Designing a minibinder against the flagellar protein FliL

The target was FliL from Alphaproteobacteria, a protein associated with the flagellar motor. Its binding site combined an exposed strand edge with a neighboring helical patch.

Target sequence: MSGLLGEEQATPQATLAQPKVYYDLPEMVVNLSSGDKRVQYLKLKVALEAESQTTVEALKPVMPRILDAFQLYLRELRSSDLEGSAGIFRLKEELLRRINTEIQPYKVSRVLFKEIIVQ

Starting minibinder, 70 residues: DNIIIDLKLELPLESGEIVPAKLRITIDEKGEMEAYIPAELKNGPDFSLRKKINSPEKFVRDTVEILNLQ

Backbone model:
Amino acid sequence: MSGLLGEEQATPQATLAQPKVYYDLPEMVVNLSSGDKRVQYLKLKVALEAESQTTVEALKPVMPRILDAFQLYLRELRSSDLEGSAGIFRLKEELLRRINTEIQPYKVSRVLFKEIIVQ
Amino acid sequence: DNIIIDLKLELPLESGEIVPAKLRITIDEKGEMEAYIPAELKNGPDFSLRKKINSPEKFVRDTVEILNLQ
Repeated sequence: MSGLLGEEQATPQATLAQPKVYYDLPEMVVNLSSGDKRVQYLKLKVALEAESQTTVEALKPVMPRILDAFQLYLRELRSSDLEGSAGIFRLKEELLRRINTEIQPYKVSRVLFKEIIVQ
Repeated sequence: DNIIIDLKLELPLESGEIVPAKLRITIDEKGEMEAYIPAELKNGPDFSLRKKINSPEKFVRDTVEILNLQ
């Protein structure tokens, strides 16, 4: 029976999964609130991973509000908050949570870092 | 005045992807080190990280861990 069915067709499930859509955010720069040695700053370039272009189009008109929310959070970071991969992971998860709060009922699936500069 | 060390690396990710990267360490006159690592990914946006560091080895490990989480 299985040998006679020598077709190993991929299931239609794969054709229902849409390619992910990526949307680059404007660069964000903030001063970090710690460091008694010298002024430090954080520069981020991020991309958002969305399930569909519909989500991306919903983001565009509210982008200034999203960036303001991110800036408010980022400005409270200390350089110690960015230590190691754990610090960067927490930053990613918090940005993801904040954007998804702003864009309900739409949702992005991930925040991807393209550039992280701590100086 | 600064010392610059450039290293060519291949970063093995948990996905099996091997990411070519070019690590630059800059050491200033006070002995402070800064690392910069641009990396070109096959399956996603390119990535770079730049920050002051105490250990180049830890910086590279952290970079790999960040890439694995993306």

All structures and binding effects described here were computed, and none was measured.

In the starting model, binder strand 4 paired through backbone hydrogen bonds with target K114, I116 and V118. The binder's helix lay against target S85, I88 and F89, and its last residue reached target L112 and F113. Substitutions always refer to the binder. Each variant was made from, and compared with, the best design so far, called the baseline.

Variant 1. L69I/Q70S changed the binder's C-terminal end. L69 had packed against target F89 and formed a backbone hydrogen bond to target K92, while Q70 had contacted target R110, L112 and F113. The predicted effect was strongly negative. No reliable pose emerged, and neither substitution could be blamed separately.

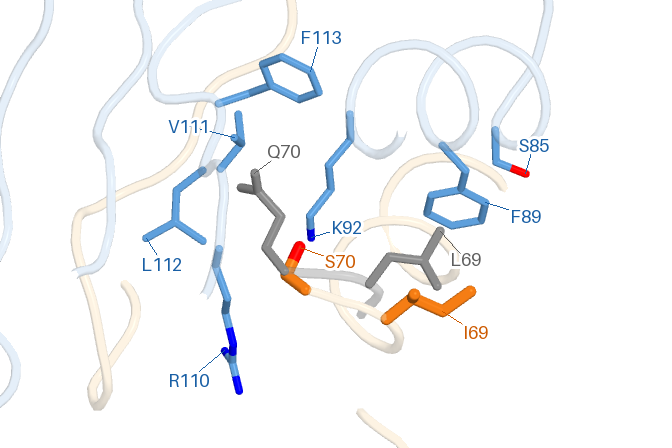
L69I/Q70S near target F89, K92, L112 and F113, with old side chains in gray, new ones in orange and target residues in blue. Only one of the repeated predictions is pictured each time, with dashes for its possible hydrogen bonds; a bond that most other predictions lack is treated as absent in the text.

Variant 2. R50F replaced a strand arginine that paired with the backbone of target I116 and V118 and rested on target I117 and Q119. The variant was predicted to bind far worse and could not be placed with confidence. A rigid ring may suit this surface less well than a flexible chain with a polar tip.

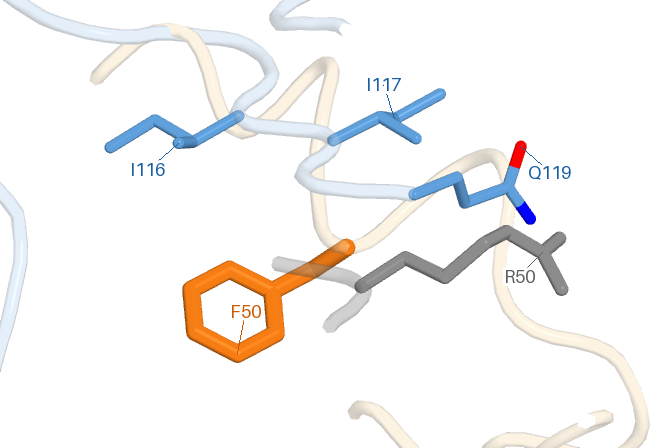
R50F laid onto the baseline pose, beside target I116, I117 and Q119.

Variant 3. F47Y added a hydroxyl to the strand phenylalanine that packed against target F113, K114 and I116. This was computed to be highly unfavorable, leaving the binding mode uncertain. The largely nonpolar patch may have lacked room or a hydrogen-bond partner for the hydroxyl.

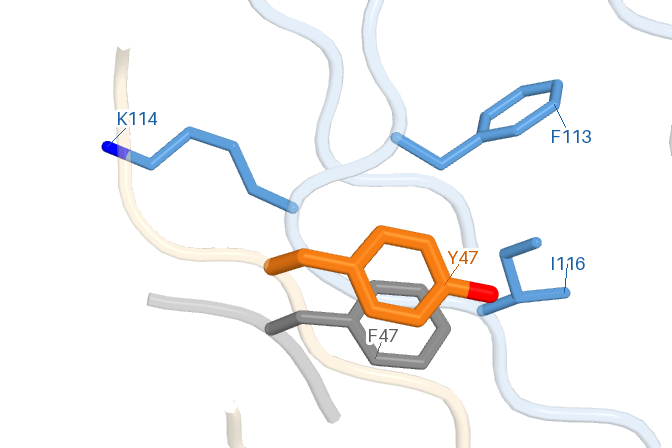
F47Y with target F113, K114 and I116.

Variant 4. L69N put a small amide at the end of the helix, where leucine had touched target F89 and bonded through its backbone to target K92. The substitution was predicted to boost binding, and this variant became the baseline. N69 kept both contacts and added a hydrogen bond to target K92, a plausible source of the gain. Binder K52 also no longer sat near the like charge of target R38.

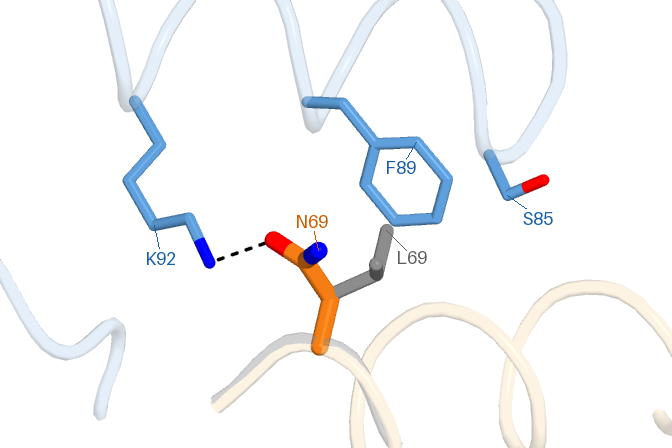
L69N with target S85, F89 and K92.

Variant 5. K58N shortened a helix residue that had only grazed target G84. The predicted effect was neutral, so the baseline stayed. N58 made no lasting target contact, suggesting that this peripheral position contributed little.

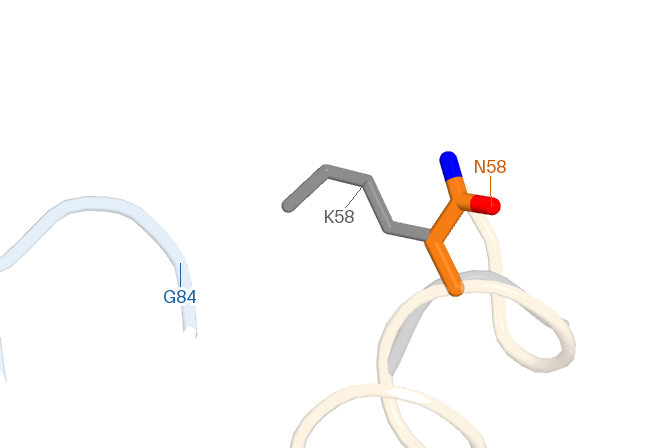
K58N beside target G84.

Variant 6. Q70L replaced the terminal glutamine, which had packed against target L112 and F113 and hydrogen-bonded to target R110 and the F113 backbone. It was predicted to diminish binding greatly, and no dependable complex resulted. Leucine offers packing but no side-chain hydrogen bond, so losing the amide's link to target F113 was a likely cause.

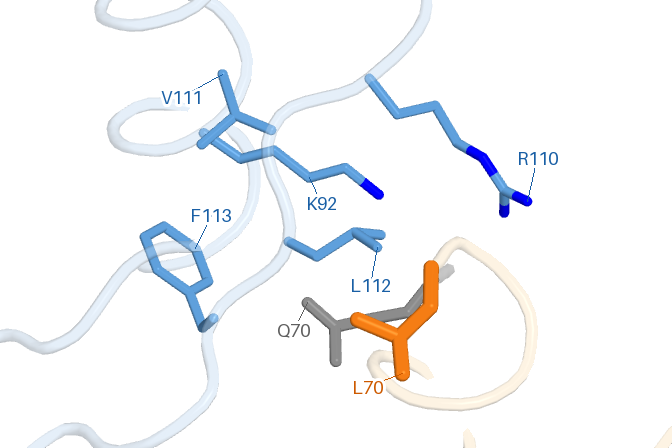
Q70L with target R110, L112 and F113.

Variant 7. K51M/N54D altered a strand lysine, which in this baseline lightly brushed target L82, G84 and V118, and a loop residue with no stable target contact. Predicted binding was essentially unchanged, and the pair was not kept. M51 packed against target V118, while D54 stayed uninvolved. Binder D62 gained hydrogen bonds to target S85, but binder F47 lost its packing on target K114, so gains and losses may have canceled.

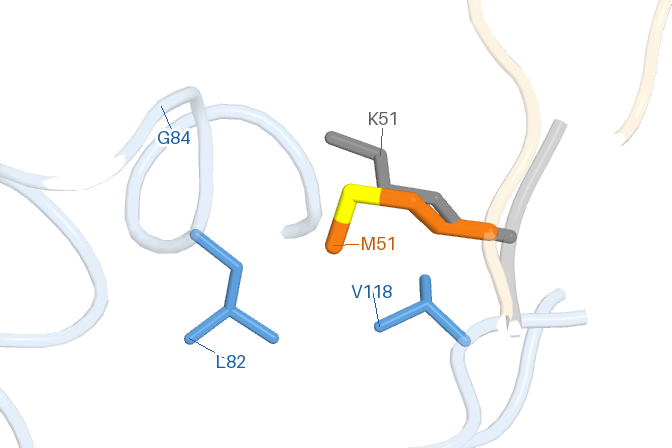
K51M with target L82, G84 and V118.

Variant 8. R50L/E65A removed the arginine lying across target I117 and Q119 and the helix glutamate hydrogen-bonded to target S85. The pair was computed to be very unfavorable and gave no trustworthy pose. Both positions lost polar groups, and either loss could have been responsible.

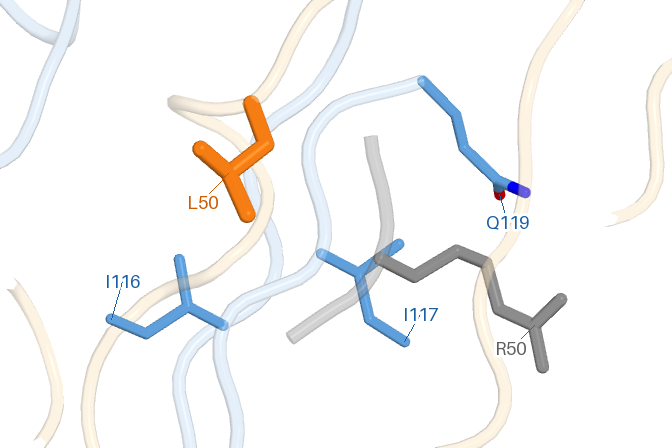
R50L laid onto the baseline pose, near target I116, I117 and Q119.

Variant 9. R50F was tried again, now alongside N69, with the arginine still resting on target I117 and Q119. Once more the predicted effect was strongly negative and the pose unresolved. The added bond at the helix end evidently could not compensate.

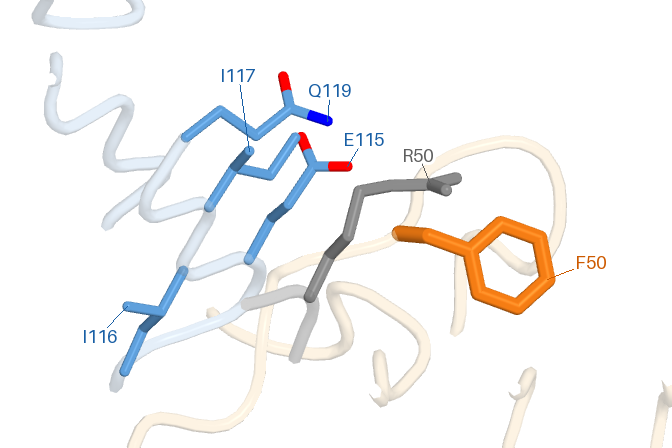
R50F overlaid on the baseline pose, with target E115, I116, I117 and Q119.

Variant 10. I66F enlarged a helix residue packed against target S85 and I88. This variant was predicted to bind much worse, with no convincing placement on FliL. The ring may have been too bulky for the space between the binder's helix and the target.

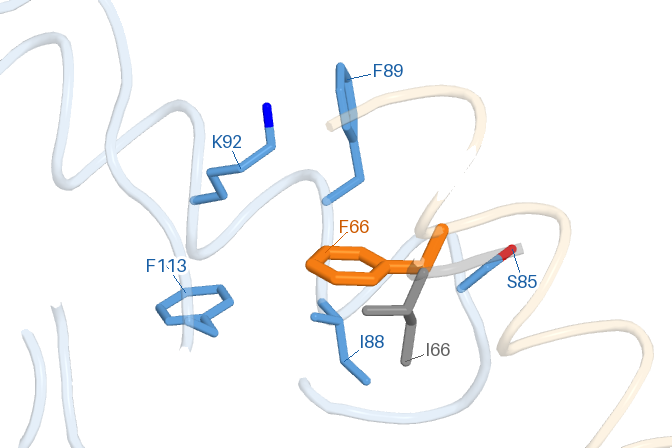
I66F among target S85, I88, F89 and F113.

Variant 11. K51L introduced leucine where lysine had skimmed target L82, G84 and V118. It was predicted to diminish binding sharply, and the complex became uncertain. Such light contacts did not explain so large an effect. Since methionine had been tolerated in variant 7, branching was a likelier problem than loss of charge.

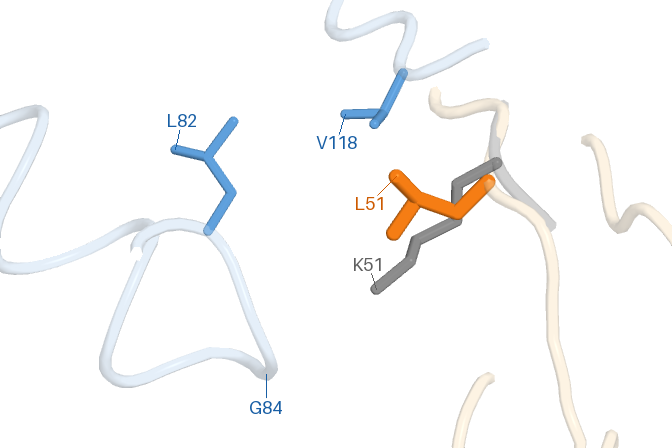
K51L laid onto the baseline pose, near target L82, G84 and V118.

Variant 12. S48P/L49A changed the middle of the pairing strand, where S48 had shared backbone hydrogen bonds with target K114 and I116, and L49 had packed against target I116. The predicted effect was severely negative, without a reliable pose. Proline lacks the backbone NH used in strand pairing, and alanine offers little packing surface, so both may have contributed.

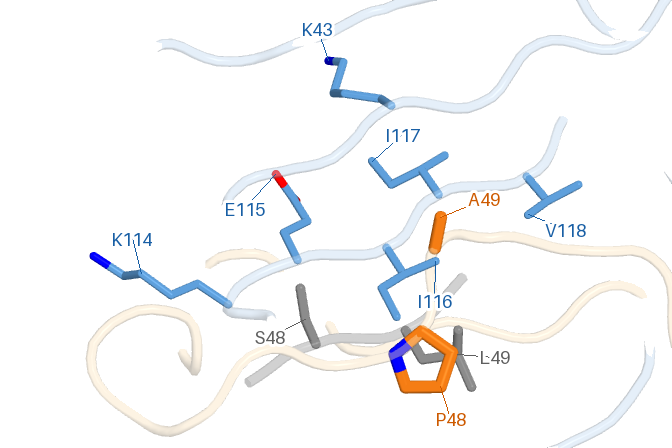
S48P/L49A overlaid on the baseline pose, along target K114 to V118.

Variant 13. F47S removed the ring that sat against target F113, K114 and I116. The change was computed to be highly unfavorable, and no clear binding mode remained. Together with F47Y, it suggested that this position needed a large, fully nonpolar side chain.

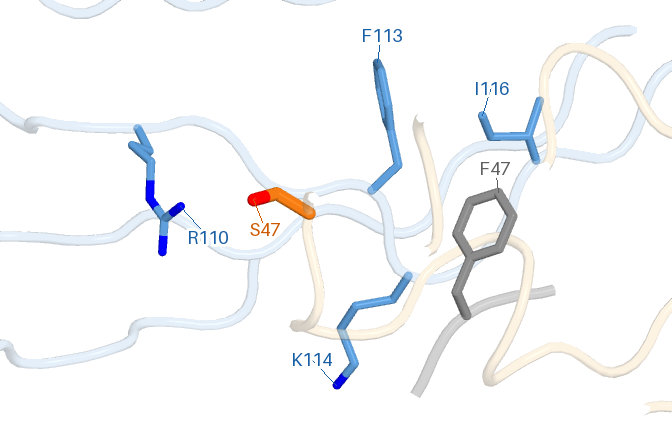
F47S laid onto the baseline pose, with target F113, K114 and I116.

Variant 14. E65V/Q70W replaced the side chains that hydrogen-bonded to target S85 and the target F113 backbone. The variant was predicted to bind far worse and had no dependable pose. Loss of the terminal amide could have sufficed, as with Q70L, leaving valine's share unknown.

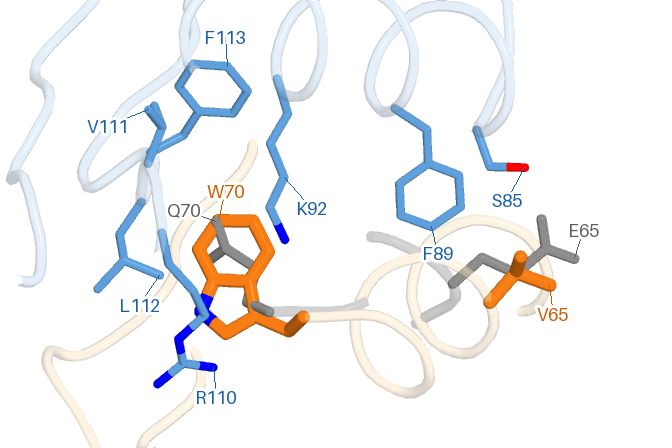
E65V/Q70W with target S85, F89, L112 and F113.

Variant 15. E65Y/I66M changed adjacent helix residues, both of which had touched target S85, with I66 also reaching target I88. The predicted effect was strongly negative, and the binder's position was uncertain. A bulky ring or a reshaped aliphatic chain may have disturbed the seating of the helix.

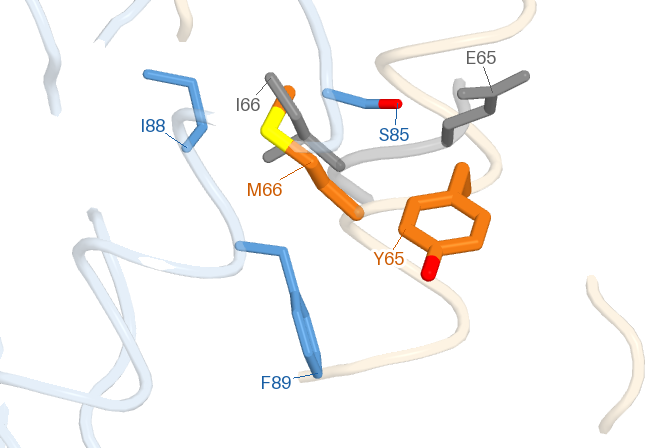
E65Y/I66M with target S85, I88 and F89.

Variant 16. D46E/S48H lengthened a loop aspartate that had grazed target F113 and K114, and replaced the serine paired with target K114 and I116. The combination was computed to be very unfavorable. Yet E46 formed salt bridges with target K45 and K114, and H48 kept the pairing while packing against target I117. Binder E14 and K51 gained contacts too. However, binder P45 lost its packing on target L112 and K114, and binder F47 lost target F113. That packing may have mattered more than everything gained.

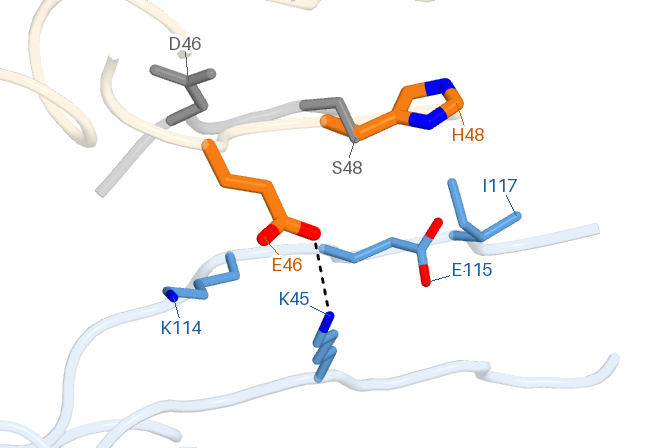
D46E/S48H with target K45, K114, E115 and I117.

Variant 17. P38K/K51R changed a strand 3 proline with no lasting target contact and the lysine that brushed target L82, G84 and V118. This variant was predicted to bind better and became the baseline. Binder K38 made no stable target contact, whereas R51 hydrogen-bonded to the backbone of target L82 and packed against target E83. Arginine's long reach and hydrogen-bond donors offered a plausible explanation, although neither substitution was tested alone.

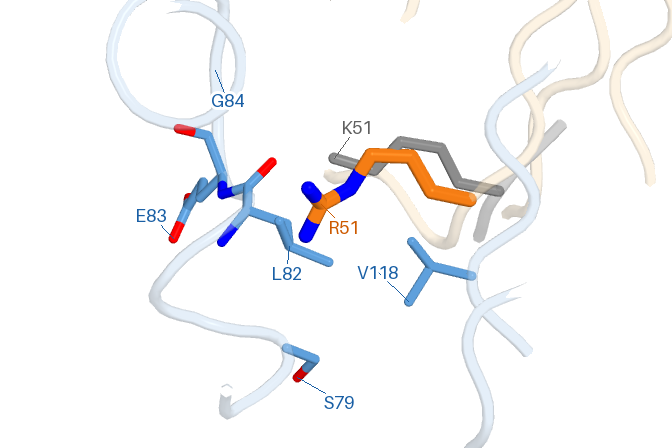
K51R with target L82, E83, G84 and V118.

Variant 18. E65D/Q70N shortened the glutamate bonded to target S85 and the glutamine contacting target R110, L112 and F113. The computed effect was about neutral, and the baseline was retained. D65 still bonded to target S85, and N70 still touched target L112 and bonded to the target F113 backbone. The bond to target R110, the packing on target F113 and binder N69's side-chain bond to target K92 were lost. Preserving the acid and the amide probably made the shortening tolerable.

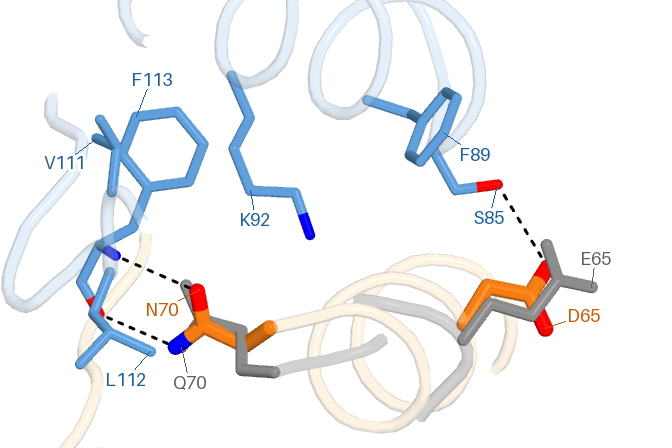
E65D/Q70N with target S85, K92, L112 and F113.

The best design was variant 17, carrying P38K/K51R/L69N. It was predicted to bind far better than the start, with a confidently modeled interface. Binder K52 again lay near target R38, so relief of that repulsion did not account for the overall gain.

Final sequence: DNIIIDLKLELPLESGEIVPAKLRITIDEKGEMEAYIKAELKNGPDFSLRRKINSPEKFVRDTVEILNNQ

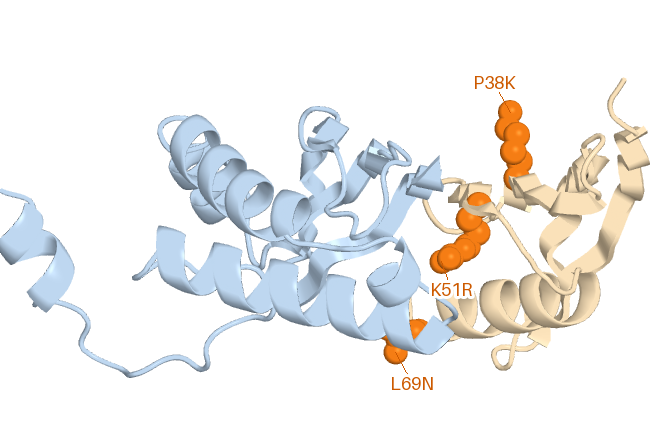
The final complex, with the target in pale blue, the binder in pale orange and the side chains changed by P38K/K51R/L69N as orange spheres.

Overall, the predictions favored a binder that paired with FliL's strand edge through positions 48 and 50, with phenylalanine at 47, arginine at 50 and the aliphatic L49 and I66 supplying packing. Around this core they favored polar side chains: asparagine at 69 for target K92, an amide at 70 for the target F113 backbone and, less certainly, an acid at 65 for target S85 and arginine at 51 for the target L82 backbone. They disfavored hydroxyl-bearing residues at 47, hydrophobic replacements at 50 or 70, leucine at 51, phenylalanine at 66 and probably proline in the pairing strand. New salt bridges appeared to be a poor trade for the packing around binder P45 and F47.